# Nanobody mutations against formyltetrahydrofolate deformylase

Target, formyltetrahydrofolate deformylase from Gammaproteobacteria: MHSLQRKVLRTICPDQKGLIARITNICYKHELNIVQNNEFVDHRTGRFFMRTELEGIFNDVTLLADLDSALPEGSVRELNPAGVAASSFWSPKKRIVWAIC

Starting nanobody, numbered sequentially along the chain: EVQLVESGGGLVQAGGSLRLSCAASGFTFSIYSMDWYRQAPGKQRVVVASISKNGYPAYSNSVKGRFTISRDNAKNTVYLQMNSLKPEDTAVYYCAARLHTLGEPPTYYWGQGTQVTVSS

Every structure and binding effect described here is predicted by computation rather than measured.

## The CDR loops

Q: What does S52R, in the nanobody's CDR2, do to the starting design?

A: It gives a predicted loss. Neither version docks reliably, so contacts cannot explain why the long, charged arginine fares worse than serine. The start remains the working design.

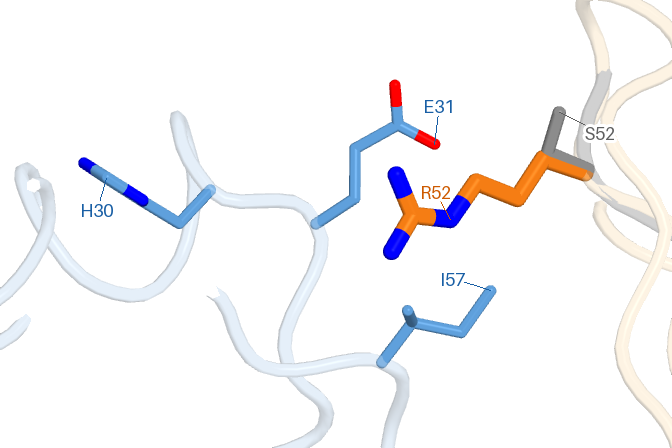
S52R with the old binder laid onto the new pose, showing the old side chain in gray, the new in orange and target H30, E31 and I57 in blue. These views use one predicted model apiece and draw its polar contacts as dashes; some don't hold up in repeat predictions, and the text doesn't count them.

Q: How does S52P fare at the same position?

A: This too is a predicted loss, and S52 stays. Proline removes a hydroxyl and restricts the backbone, but without a dependable pose the cause remains open.

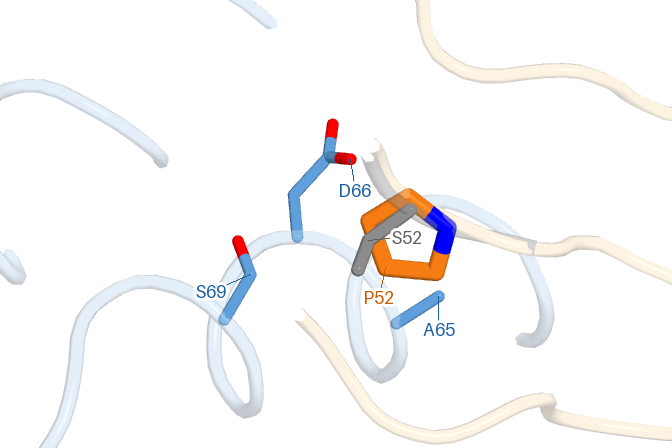
S52P near target A65, D66 and S69, with the old binder laid onto the new pose.

Q: What follows from pairing S33V in CDR1 with Y108T in CDR3?

A: A large predicted gain makes this mutant the working design. The nanobody now settles into a defined pose, with V33 against A65 on a target helix and T108 making no lasting contact. Valine plausibly suits alanine's small nonpolar surface, though this mutant cannot separate the two mutations.

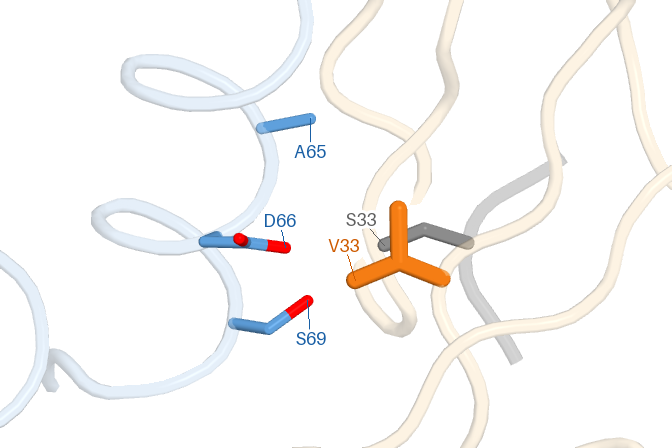
S33V beside target A65, D66 and S69.

## CDR2 and the target's helical surface

Q: What is the effect of Y56D in CDR2?

A: The predicted loss is large, so Y56 is retained. Its ring rests against target L64 and D68, whereas the mutant cannot be placed reliably. Aspartate probably sacrifices that packing while bringing a negative charge near D68.

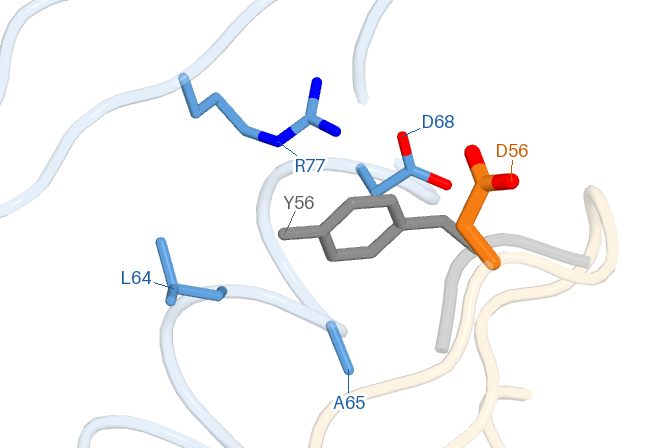
Y56D with target L64, A65, D68 and R77.

Q: How does K53L, in the same loop, compare with the working design?

A: It shows a predicted loss and is dropped. Leucine preserves the packing and the hydrogen bond from its own backbone to target S69, but loses lysine's bond to the S69 backbone. Binder H100 also loses its hydrogen bond to target D66. Lysine's polar tip therefore seems useful, perhaps in positioning the neighboring loop as well.

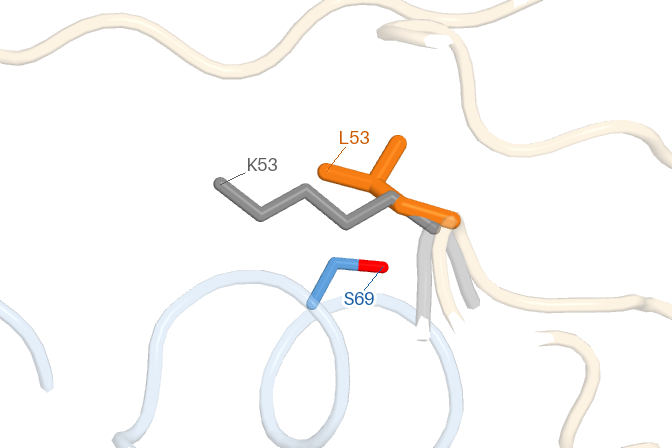
K53L next to target S69.

## CDR3 and its neighboring loops

Q: What happens with L102T in CDR3?

A: The result is a predicted loss, and leucine stays. L102 lies against target N25, while threonine only grazes N25 and K29. The shorter side chain apparently covers this helix less well.

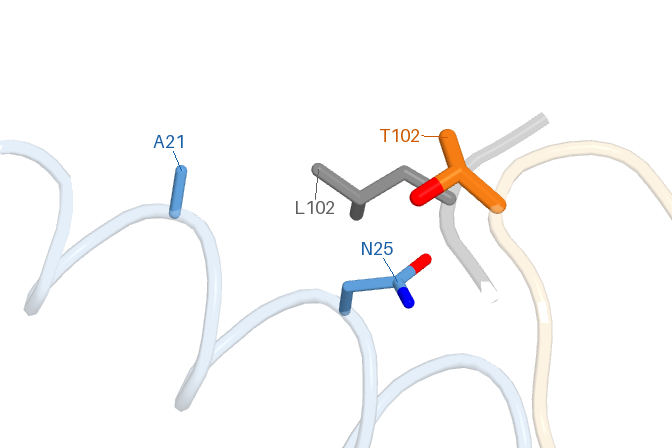
L102T near target A21 and N25.

Q: What if Y56G in CDR2 is combined with R98G in CDR3?

A: The pair brings a large predicted loss and is discarded. In the working design, Y56 meets target L64 and D68, and R98 leans on target T62 while forming a salt bridge with D66. Glycine has no side chain for either job, and no clear pose survives. Each mutation's share is unknown.

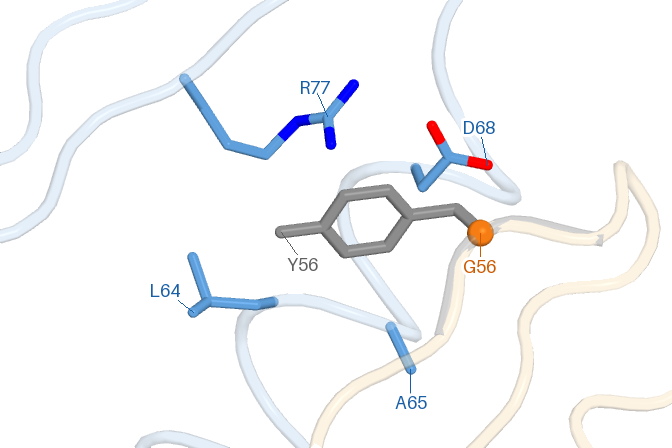
Y56G near target L64, A65, D68 and R77, with the mutant laid onto the earlier design's pose.

Q: How do E104R and T108Y act together in CDR3?

A: They produce a predicted loss, so neither is adopted. Residue 104 keeps its backbone hydrogen bond to target K29, and residue 108 has no persistent contact either way. Arginine might repel K29, or the restored tyrosine might disturb the loop, but the contacts do not settle it.

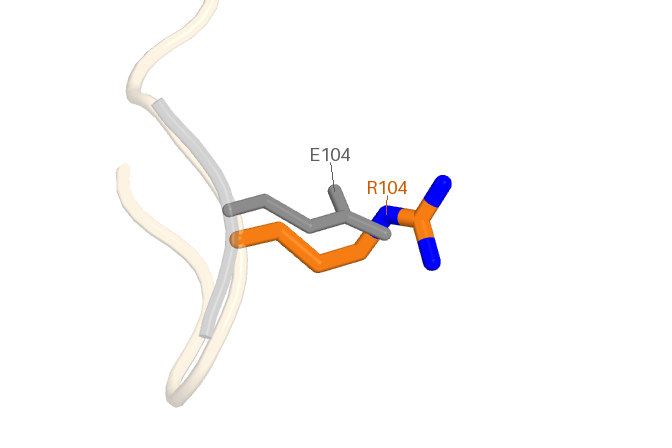
E104R, with no target residue close enough to draw.

Q: What does V33S, restoring the original CDR1 residue, do alone?

A: It causes a large predicted loss, and V33 remains. Valine's packing against target A65 gives way to an uncertain pose. Because T108 is still present, this isolates valine as important to the working design, probably through nonpolar contact that serine cannot supply.

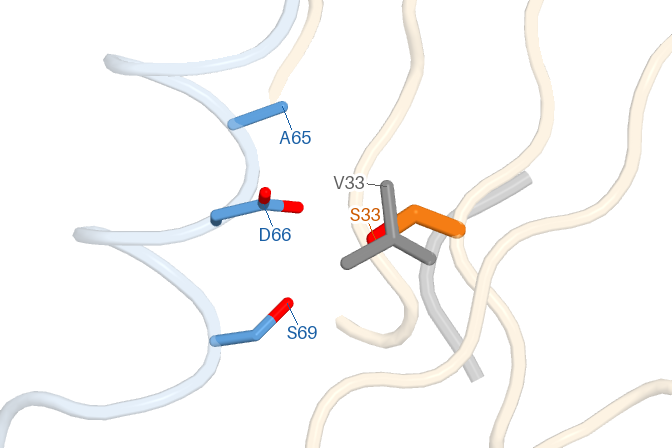
V33S beside target A65, D66 and S69.

Q: What comes of T101E in CDR3?

A: There is a predicted gain, and E101 joins the working design. Both residues hydrogen-bond to target K29 through the backbone, so the contacts offer no explanation. Glutamate may complement the lysine's positive charge at a distance, although no salt bridge appears.

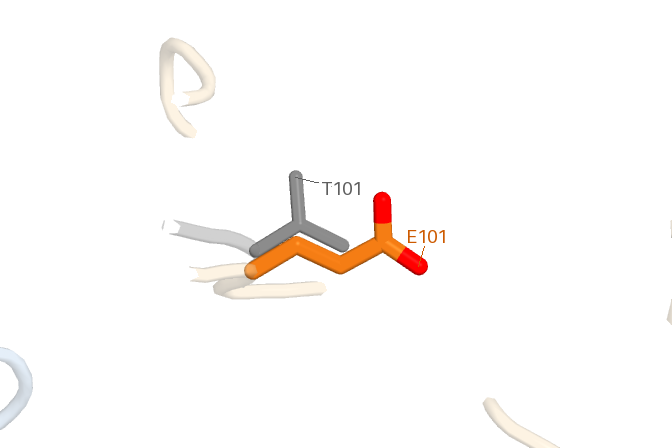
T101E, with no target residue within drawing range.

## Positions across the binding face

Q: How does the working design respond to S52Y in CDR2?

A: With a predicted loss, so serine is kept. S52 nestles against target A65, D68 and S69 and hydrogen-bonds to D68. The mutant docks differently, with Y52 hydrogen-bonding to target H30 and touching H30 and E31. Together with the arginine and proline results, this suggests that the position suits a small polar residue.

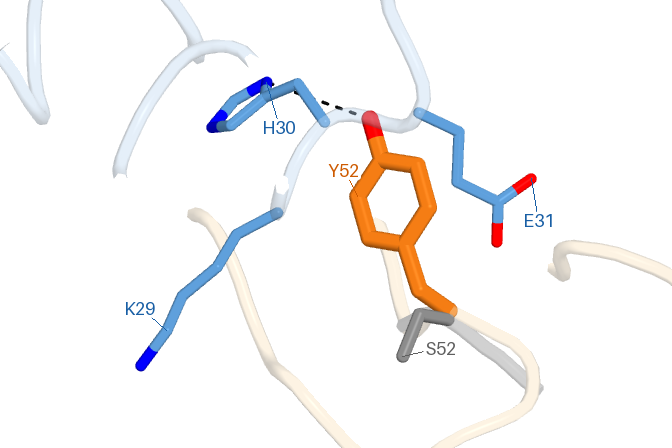
S52Y near target K29, H30 and E31, with the old binder laid onto the new pose.

Q: What is the outcome of D35Q in CDR1 plus L102F in CDR3?

A: A large predicted loss rules the pair out. Beforehand, D35 just brushes target T62, and L102 sits against target A21 and N25. Afterward, the docking is unresolved. Either larger side chain could crowd the interface, but neither can be singled out.

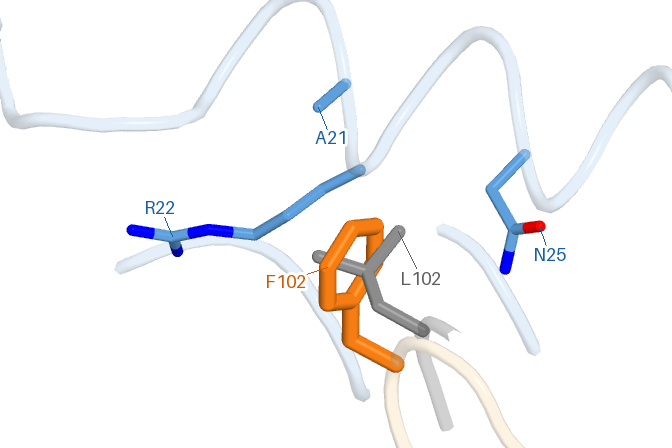
L102F with target A21, R22 and N25.

Q: Where does S50N, in CDR2, lead?

A: To a large predicted loss, leaving S50 in place. Serine contacts target V61, while the mutant has no trustworthy pose. Asparagine's bulkier polar amide may fit poorly against that hydrophobic side chain.

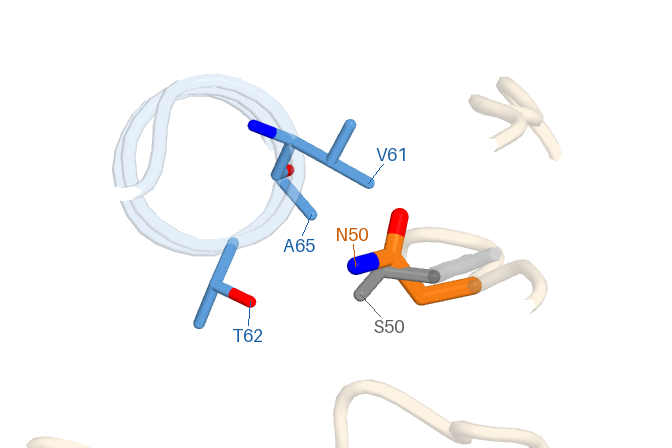
S50N near target V61, T62 and A65.

Q: What does T107V do in CDR3?

A: It yields a predicted gain and is carried forward. Neither residue touches the target consistently, so contacts do not account for the result. Exchanging a hydroxyl for a methyl group might favor the loop's bound shape.

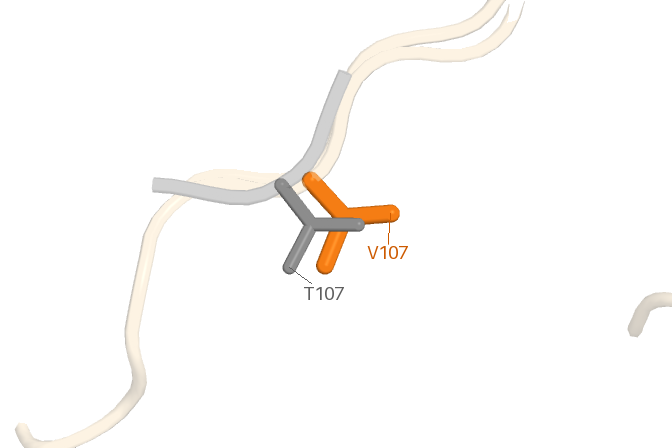
T107V, with no target residue near enough to show.

Q: How does R98K, also in CDR3, turn out?

A: The mutant suffers a large predicted loss and is set aside. R98 packs against target T62 and forms a salt bridge with D66, whereas lysine leaves the pose undefined despite having the same charge. Arginine's reach and flat, hydrogen-bonding guanidinium group probably matter here.

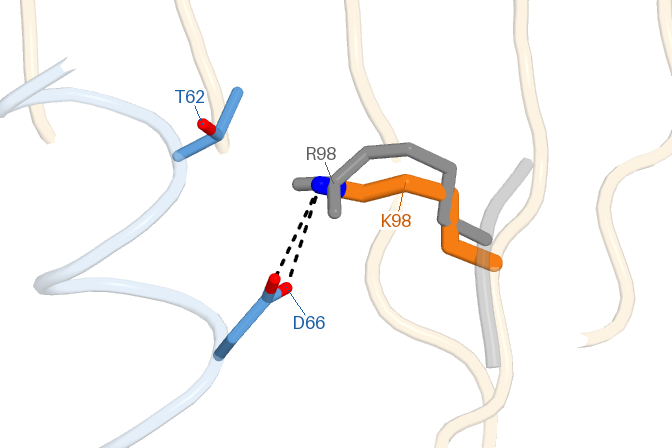
R98K beside target T62 and D66.

Q: What results from A58V in CDR2?

A: A predicted gain brings V58 into the working design. Alanine reaches only target V61, while valine also meets L64 and A65. Meanwhile, binder S52 stops packing against A65, and binder Y56 against L64. The branched side chain seems to cover this hydrophobic patch well enough to outweigh those changes.

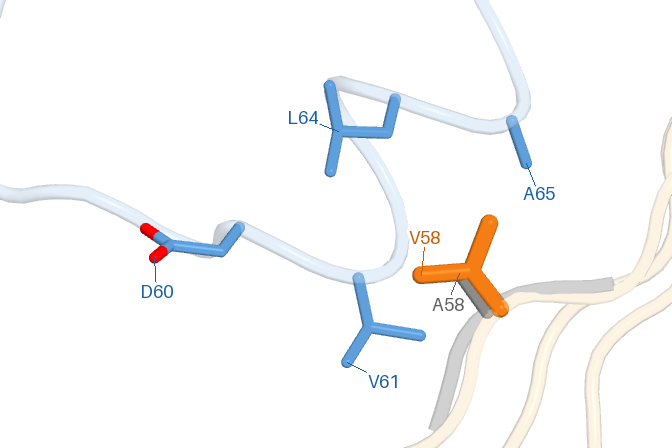
A58V with target D60, V61, L64 and A65.

## The whole interface

The best design carries S33V, A58V, T101E, T107V and Y108T. It shows a large predicted gain over the start, and its interface is modelled with confidence.

Its sequence: EVQLVESGGGLVQAGGSLRLSCAASGFTFSIYVMDWYRQAPGKQRVVVASISKNGYPVYSNSVKGRFTISRDNAKNTVYLQMNSLKPEDTAVYYCAARLHELGEPPVTYWGQGTQVTVSS

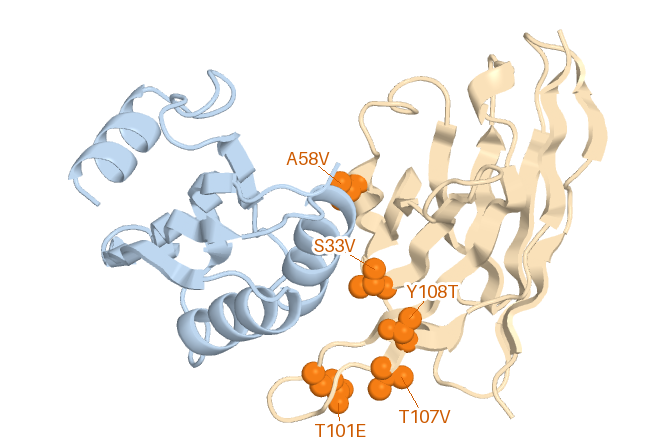
The final complex, with the target pale blue, the binder pale orange and side chains that differ from the start as orange spheres.

The predictions favor compact nonpolar side chains against the target's V61, L64 and A65 patch. Binder V33 and V58 fill this role, alongside the untested framework residue V47. On the other helix, leucine at binder position 102 covers target N25.

Around that patch, they favor specific polar partners: arginine at 98 for target D66, a small serine at 52 for D68, and lysine at 53 for S69, with the Y56 ring resting on D68. Binder N54 and H100, also untested, add hydrogen bonds to D68 and D66 respectively. CDR3 holds target K29 partly through its backbone, and glutamate at 101 and valine at 107 are preferred for reasons the contacts leave unclear.

The predictions disfavor serine at 33, asparagine at 50, bulk or proline at 52, leucine at 53, aspartate at 56, threonine at 102, and even the charge-preserving lysine at 98.